Target, a putative 3-methyladenine DNA glycosylase from Chlorobium phaeovibrioides: MERLEKQFFIIPTLQLATALLGKTFVRILPGNRVLKGRIVETEAYLGEGDEASHAWRGKTDRNAPMFEAPGTLYVYFVYGCHHLVNIVSEPRETAGAVLLRAMEPLEGQGFMERQRGTASASDLMSGPAKIAQALDINRSHSGSDLFSGEFFLENAPRIPENQIGTSSRIGISRGRELQWRKFVIGSPHLSQGQPS

Starting binder, a 122-residue nanobody (VHH): QVQLVESGGGSAQPGGSLRLSCAVSGSLDGHLAYGWFRQAPGKQRELVARIEELLGMINYADSVKGRFTISRDNGWNTVYLQSNSLKPEDSAVYYCNVIEFQIVRGEEYDYWGQGTQVTVSS

Co-folded model of the target and the binder:
Amino acid sequence: MERLEKQFFIIPTLQLATALLGKTFVRILPGNRVLKGRIVETEAYLGEGDEASHAWRGKTDRNAPMFEAPGTLYVYFVYGCHHLVNIVSEPRETAGAVLLRAMEPLEGQGFMERQRGTASASDLMSGPAKIAQALDINRSHSGSDLFSGEFFLENAPRIPENQIGTSSRIGISRGRELQWRKFVIGSPHLSQGQPS
Amino acid sequence: QVQLVESGGGSAQPGGSLRLSCAVSGSLDGHLAYGWFRQAPGKQRELVARIEELLGMINYADSVKGRFTISRDNGWNTVYLQSNSLKPEDSAVYYCNVIEFQIVRGEEYDYWGQGTQVTVSS
Repeated sequence: MERLEKQFFIIPTLQLATALLGKTFVRILPGNRVLKGRIVETEAYLGEGDEASHAWRGKTDRNAPMFEAPGTLYVYFVYGCHHLVNIVSEPRETAGAVLLRAMEPLEGQGFMERQRGTASASDLMSGPAKIAQALDINRSHSGSDLFSGEFFLENAPRIPENQIGTSSRIGISRGRELQWRKFVIGSPHLSQGQPS
Repeated sequence: QVQLVESGGGSAQPGGSLRLSCAVSGSLDGHLAYGWFRQAPGKQRELVARIEELLGMINYADSVKGRFTISRDNGWNTVYLQSNSLKPEDSAVYYCNVIEFQIVRGEEYDYWGQGTQVTVSS
């Protein structure tokens, strides 16, 4: 399987959110254990033109990874107990990211089951916090690139447009009219949240 | 100025019901999580229920599962806690909580109401 290179990530955020569907996210653990998941659900976020970012005031120390080169991981800790994994999408100094909301487990399910405390395949990575837990991703991985070998994407055929669903993003208070959630229609691995 | 105002507290007999409401006003952005906490005299504040819609999760304390239901209106202006089969140990001050998380800003903020008393006779 071909690794995706930097040029794949140098596209507008909303296009990247769609293009990521069907691609394989790979994590190489210590001891060369391989974890793989097929991306089935994404959400796009921007600093400008995004009502969900209404109070945005530019780069800060806390959001600095968001301003890295496209193809950089941005990992966030929320609600005191969960990590969220994003891929930076816009050129340096411009805020844009794609949240990974759900994946289909492909390889390393035994490890994912132990991390999640469940043997149900459809419950392993069917949510953004579940992805981070299943793949053992936390804030220490924020700023990692998708080219150096610890994390990368493998190429796969583009998901046909008639199999891509769109909706409003899940759980936002503003920008609810924006159709910036993308998903593979009918996947049993989709997250269980409701579109805003 | 974000404000949270609880209502619906009061007295109940064991086995009774109360519906708590939390009116949320002010400008909130990003992803919201809504919750109810409670604090009995001499105890630490504890989570009762929370909606974490970004994550697709609703969480309940073990002590209230099957008896309490958290919900909210479609406009995100009101959060409810339907408290059924009340017990004396449910007596506490109940607090509404909102967490605002903004992915692009990288920031999380907590907002709290002033609380409403629930008293279940023993």

The site on the target includes an aromatic and aliphatic patch (Y45, L46, W56, M66, Y76), a stretch running from V78 through Y79 and H82 to L84, and the I170–R174 loop. All three binder CDRs reach it. Residues are numbered sequentially along each chain, without an antibody numbering scheme. All structures and binding outcomes here are computational estimates, and none has been measured.

## Design 1

With D29→L in CDR1, the predicted complex seems much more loosely bound. Binder D29 forms a salt bridge with target R174 and rests against target H54. Leucine cannot pair with a charge, which may contribute, but the mutant has no reliable pose in which to check this. The starting binder remains the running best.

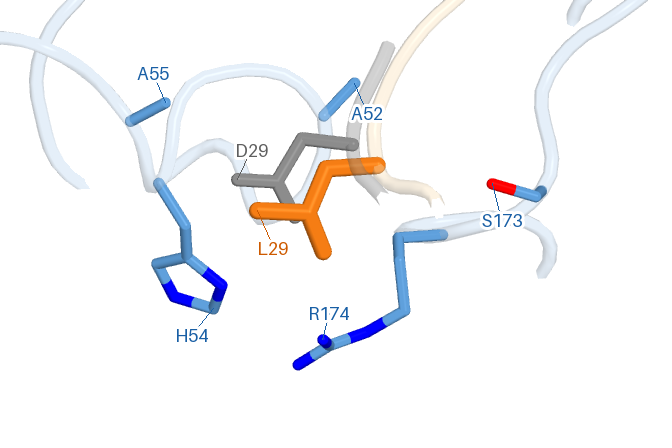
D29→L near target H54 and R174, with the old side chain gray, the new one orange and target residues blue. These views use one predicted model apiece and draw its polar contacts as dashes; the text counts only contacts that most of the models share.

## Design 2

If S27→Q/L54→E/R105→L is tested, it should come out behind the running best. Binder S27 hydrogen-bonds to target R174, binder L54 packs against target L84, and binder R105 lies on target A55 and W56. A charge beside L84 could be unfavorable, but the new pose is uncertain and the three effects cannot be separated. None is kept.

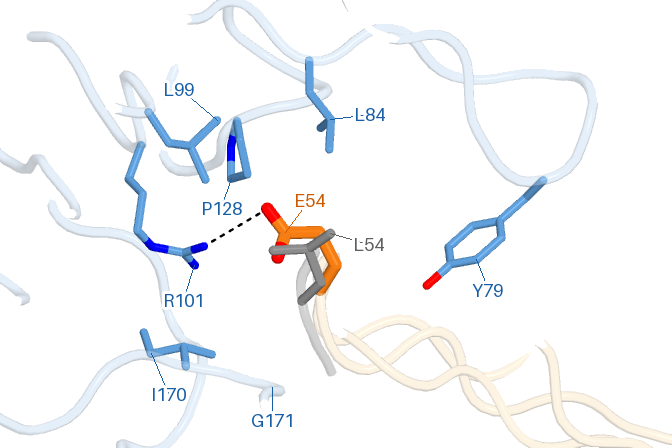
L54→E with target Y79, L84, L99 and R101.

## Design 3

If L32→G/Q102→F/V104→I is engineered into this binder, the target is predicted to find it a much tighter partner. In CDR3, I104 keeps valine's contacts with target Y45, L46, W56 and M66, trading G47 and S53 for G96. Its extra carbon may fill this largely nonpolar pocket better. Binder F102 finds no lasting contact, where glutamine only grazed target A55. In CDR1, G32 gives up a backbone hydrogen bond to target G171, and binder S27 and L28 also lose hydrogen bonds. No single mutation can be credited, and all three enter the running best.

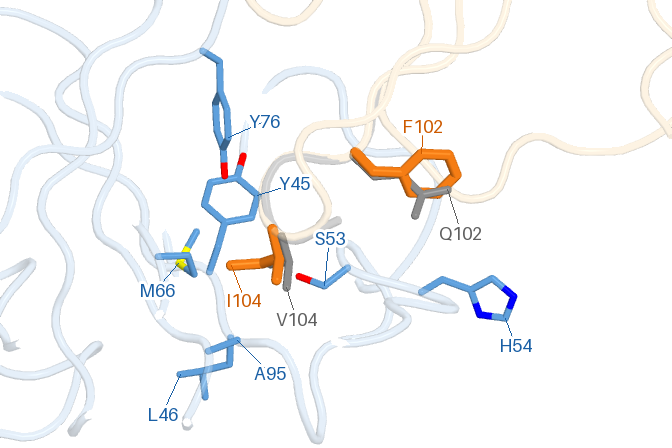
V104→I and Q102→F with target Y45, L46, H54 and M66.

## Design 4

A33→R is likely a setback for binding. Both residues touch target Y79 from CDR1. Some contacts appear elsewhere, but binder I104 loses its packing against target W56 and its backbone hydrogen bond to target N63. The long, charged arginine may shift the binder's seating, and alanine stays.

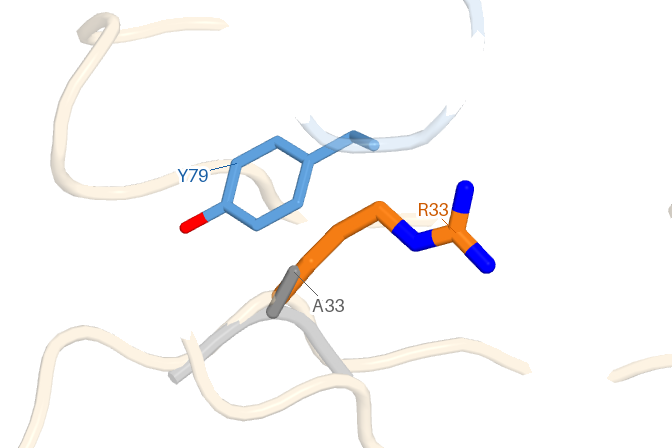
A33→R beside target Y79.

## Design 5

After F102→L, the binder is expected to hold the target far more loosely than the running best does. Neither CDR3 side chain touches the target consistently. Binder R105 comes off target W56 while other packing is gained, so the contacts do not explain a drop this large. Phenylalanine, which may help shape the loop, is retained.

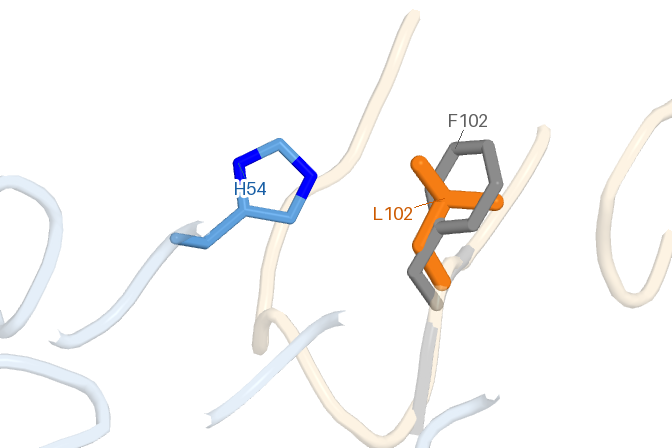
F102→L near target H54.

## Design 6

With D29→E/R50→K/F102→P, the modelled complex seems much more loosely bound. Binder D29 is paired with target R174, and R50 in CDR2 only brushes target Y79 and C81. Both replacements preserve charge but change reach, while proline restricts the CDR3 backbone. No dependable pose emerges to distinguish these effects, and the set is dropped.

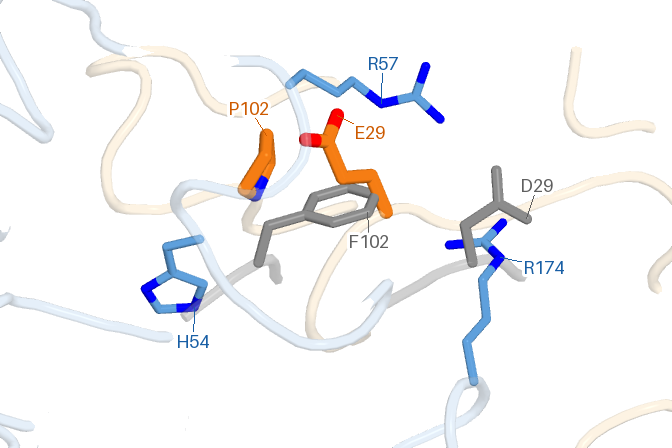
D29→E and F102→P with target H54, R57 and R174.

## Design 7

If D29→S/R50→E/R105→M is tested, it should come out far behind the running best. Binder S29 loses the salt bridge to target R174, and E50 loses arginine's faint contacts. Binder M105 stays on target W56 and removes a positive charge near target R57, but forfeits a hydrogen bond to the backbone of target H54. Any relief of repulsion appears to be outweighed, and none of the three is kept.

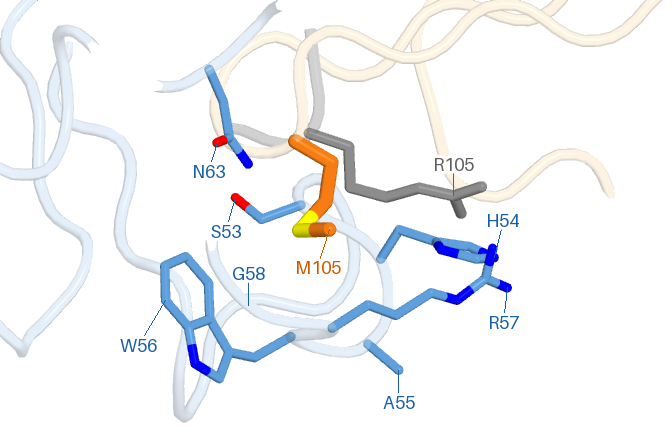
R105→M with target H54, W56 and R57.

## Design 8

If I103→V is engineered into this binder, the target is predicted to find it a looser partner. Both CDR3 side chains sit against target Y45 and Y76, but valine is one carbon shorter and may cover the rings less fully. Neighboring binder I104 also switches a backbone hydrogen bond from target N63 to Y74. Isoleucine stays.

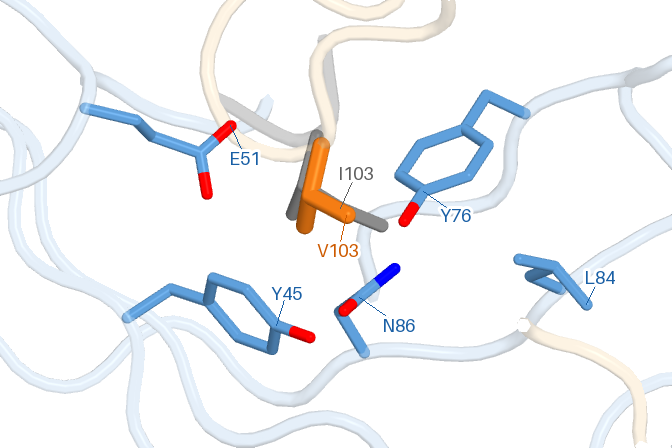
I103→V with target Y45, Y76 and L84.

## Design 9

A33→S/L55→K/R105→W is likely a major setback for binding. Binder A33 touches target Y79, binder L55 nestles among target Y79, H82 and A129, and binder R105 lies on target W56. Serine and lysine bring polarity to nonpolar contacts, and tryptophan adds rigid bulk. Without a trustworthy pose, the cause remains open. The running best is unchanged.

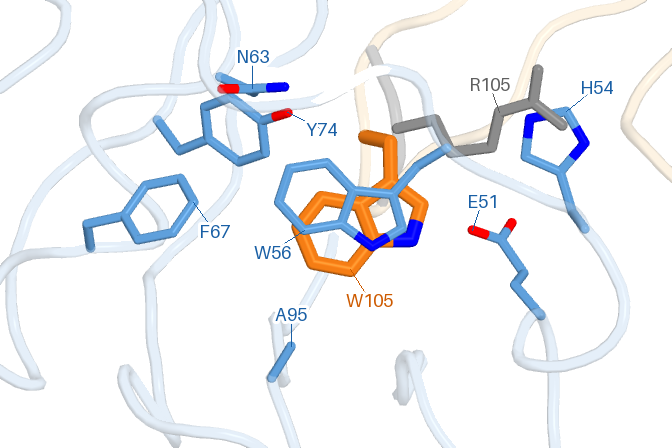
R105→W with target E51, H54, W56 and N63.

## Design 10

After L54→T in CDR2, the binder is expected to hold the target more loosely than the running best does. The backbone hydrogen bond to target R101 survives, but threonine no longer reaches target L84. Binder L55 picks up that contact, apparently without making up for the shorter, more polar side chain. Leucine is retained.

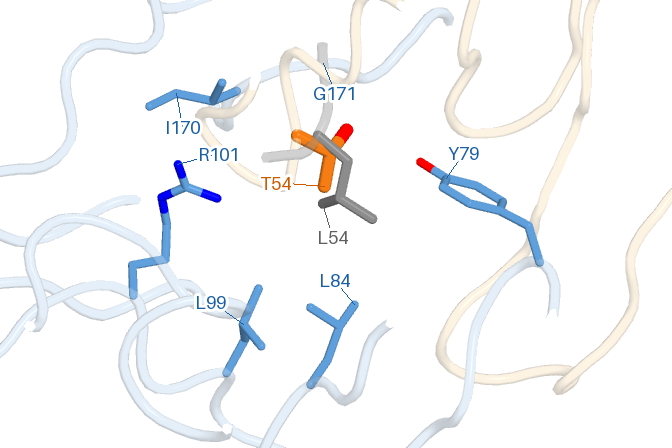
L54→T with target Y79, L84 and R101.

## Design 11

With E52→M in CDR2, the predicted complex seems more tightly bound. Both side chains lie against target Y79, and uncharged, flexible methionine plausibly suits the ring better than a carboxylate that is costly to strip of water. Binder H31 gains a hydrogen bond to the backbone of target I170, while binder L55 and M57 reach target L84 and H82, respectively. Backbone hydrogen bonds from binder G30 and I104 are lost. M52 joins the running best.

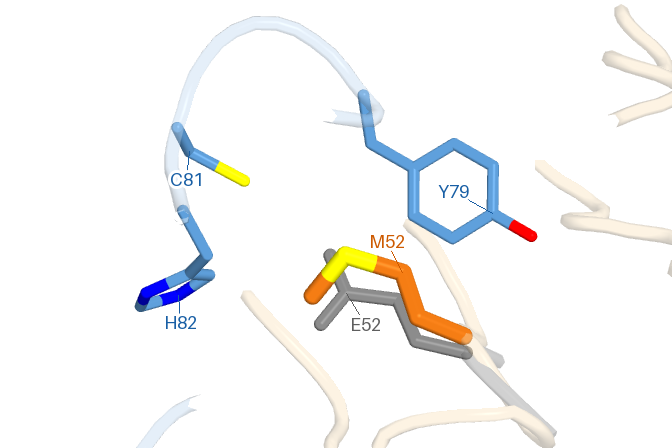
E52→M with target Y79, C81 and H82.

## Design 12

If L54→F is tested, it should come out behind the running best. Phenylalanine keeps the contacts with target L84 and R101 and adds target L99. However, binder H31 loses its hold on target I170 and G171, and binder L55 leaves target L84. The ring may crowd its neighbors, suggesting that fit matters more here than bulk. Leucine stays.

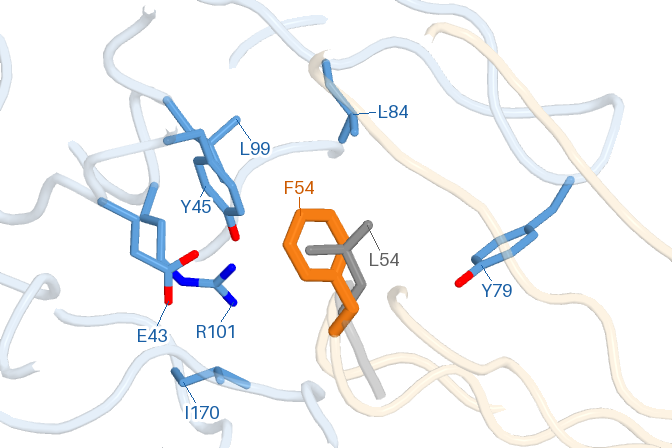
L54→F with target Y45, L84, L99 and I170.

## Design 13

If F101→A is engineered into this binder, the target is predicted to find it a tighter partner. In CDR3, phenylalanine spans target Y76, V78 and Y79, whereas alanine touches only Y79. Binder H31 gains a backbone hydrogen bond to target Y79, binder L54 moves from target L84 to Y79, and binder M52 reaches target H82. Although some other packing is lost, removing the ring may let the loops settle around Y79. A101 is carried forward.

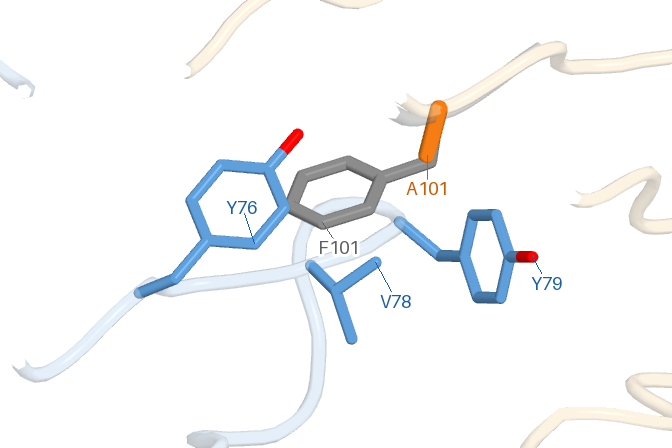
F101→A with target Y76, V78 and Y79.

## Design 14

D29→Y is likely a wash for binding. In the running best, binder D29 touches target R174 but no longer forms a salt bridge. Tyrosine keeps that contact and adds target H54, while hydrogen bonds are gained and lost elsewhere. A negative charge therefore seems dispensable in this background. D29 remains.

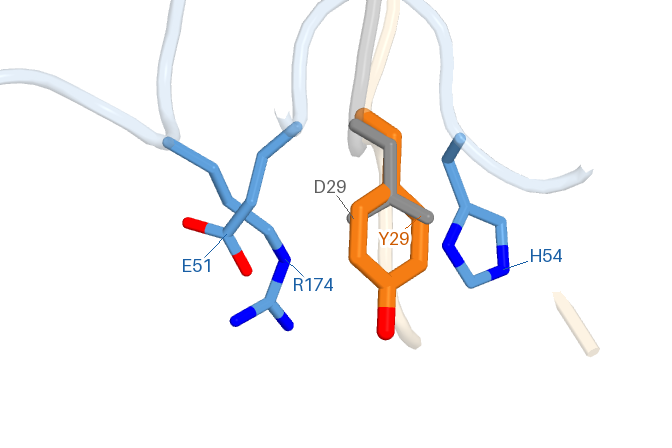
D29→Y with target E51, H54 and R174.

## Design 15

After L54→W/M57→W/R105→Y, the binder is expected to hold the target more loosely than the running best does. Both tryptophans spread further: binder W54 adds target L84 and I170, and binder W57 adds target R116, K130 and Q133. Binder Y105 stays on target W56 but loses arginine's hydrogen bonds to target E51. Binder H31 and R50 each lose a hydrogen bond too. The added surface may not repay these losses, though no one mutation can be blamed. The set is discarded.

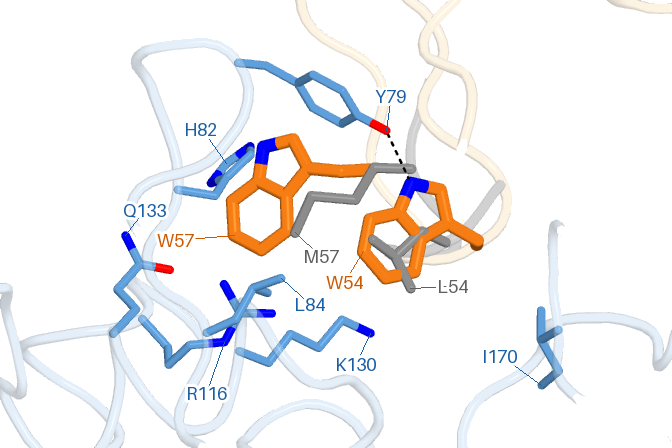
L54→W and M57→W with target Y79, H82, L84 and K130.

## Design 16

With M57→L in CDR2, the modelled complex seems just as tightly bound. Leucine keeps the contact with target H82 but not with A129, and binder R50 loses its hydrogen bond to the backbone of target Y79. Either medium-sized nonpolar residue appears adequate, and M57 stays.

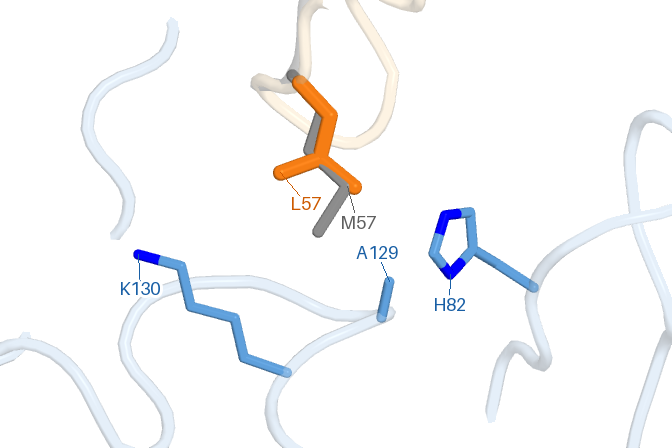
M57→L with target H82, A129 and K130.

## Design 17

If G32→A is tested, it should come out level with the running best. Both CDR1 residues only skim target Y79 and G171, so there seems to be room for a methyl group but little for it to grip. The hydrogen bond from binder R50 again disappears without evident cost. Glycine is retained.

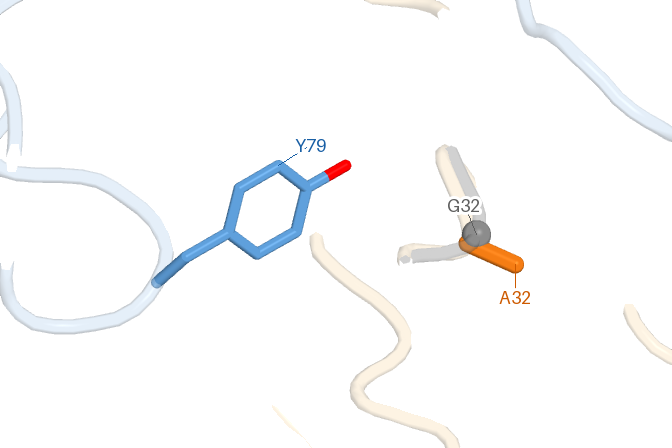
G32→A beside target Y79.

## Design 18

If I99→T is engineered into this binder, the target is predicted to find it an essentially unchanged partner. Both β-branched CDR3 residues touch target Y79. Binder H31 loses its hydrogen bond to target I170 and binder L54 leaves target Y79, with no clear penalty. I99 stays.

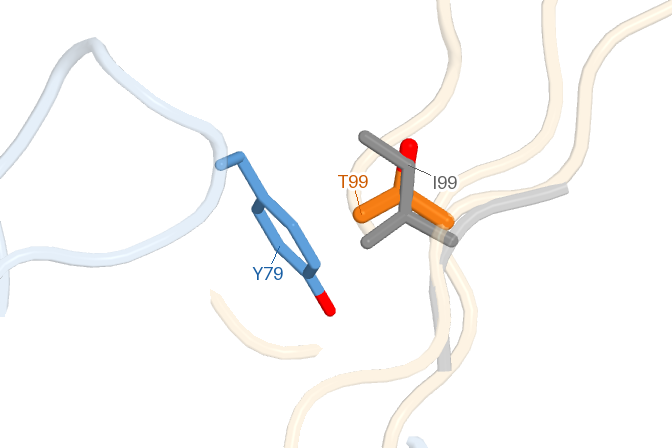
I99→T beside target Y79.

## Final design and target preferences

The overall best is design 13, which carries L32→G/E52→M/F101→A/Q102→F/V104→I. It has a confidently modelled interface and is predicted to bind far more tightly than the starting binder.

Final sequence: QVQLVESGGGSAQPGGSLRLSCAVSGSLDGHGAYGWFRQAPGKQRELVARIMELLGMINYADSVKGRFTISRDNGWNTVYLQSNSLKPEDSAVYYCNVIEAFIIRGEEYDYWGQGTQVTVSS

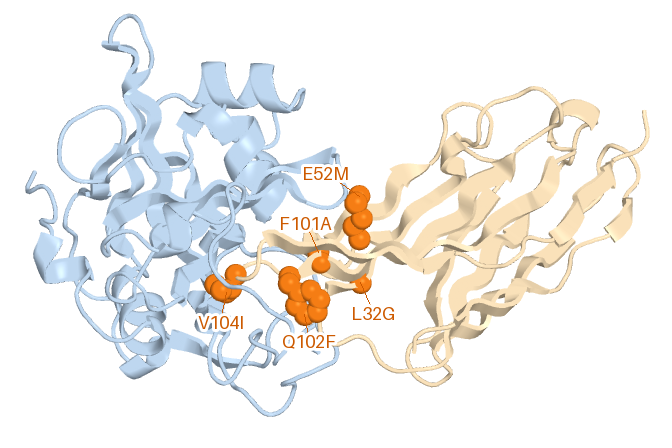
The final complex, with the target pale blue, the binder pale orange and side chains that differ from the start as orange spheres.

The predictions favor a binder that surrounds target Y79 and neighboring H82 with small or medium nonpolar side chains. Binder A33, M52, L54, L55, M57, I99 and A101 form this surface. Methionine is preferred to glutamate at 52, alanine to phenylalanine at 101, and leucine to threonine or phenylalanine at 54.

They also favor branched aliphatic residues at the CDR3 tip, with binder I103 against target Y45 and binder I104 in the pocket lined by target Y45, L46, W56 and M66, although the mutation at 104 is never isolated. Binder residues 103–107 add backbone hydrogen bonds to target E51, R62, N63, Y74 and Y76. Binder H31, never mutated, links target Y45, Y79 and the I170–I172 segment. Phenylalanine is strongly preferred to leucine at binder 102 for reasons the contacts leave unclear.

Binder positions 32, 57 and 99 tolerate alanine, leucine and threonine, respectively, and 29 accepts tyrosine in the final background. The predictions argue against leucine at 29, arginine at 33, valine at 103 and added bulk at 54. Every design replacing binder R50, L55 or R105 also fares worse, but always alongside other mutations, so the case for keeping those residues is tentative.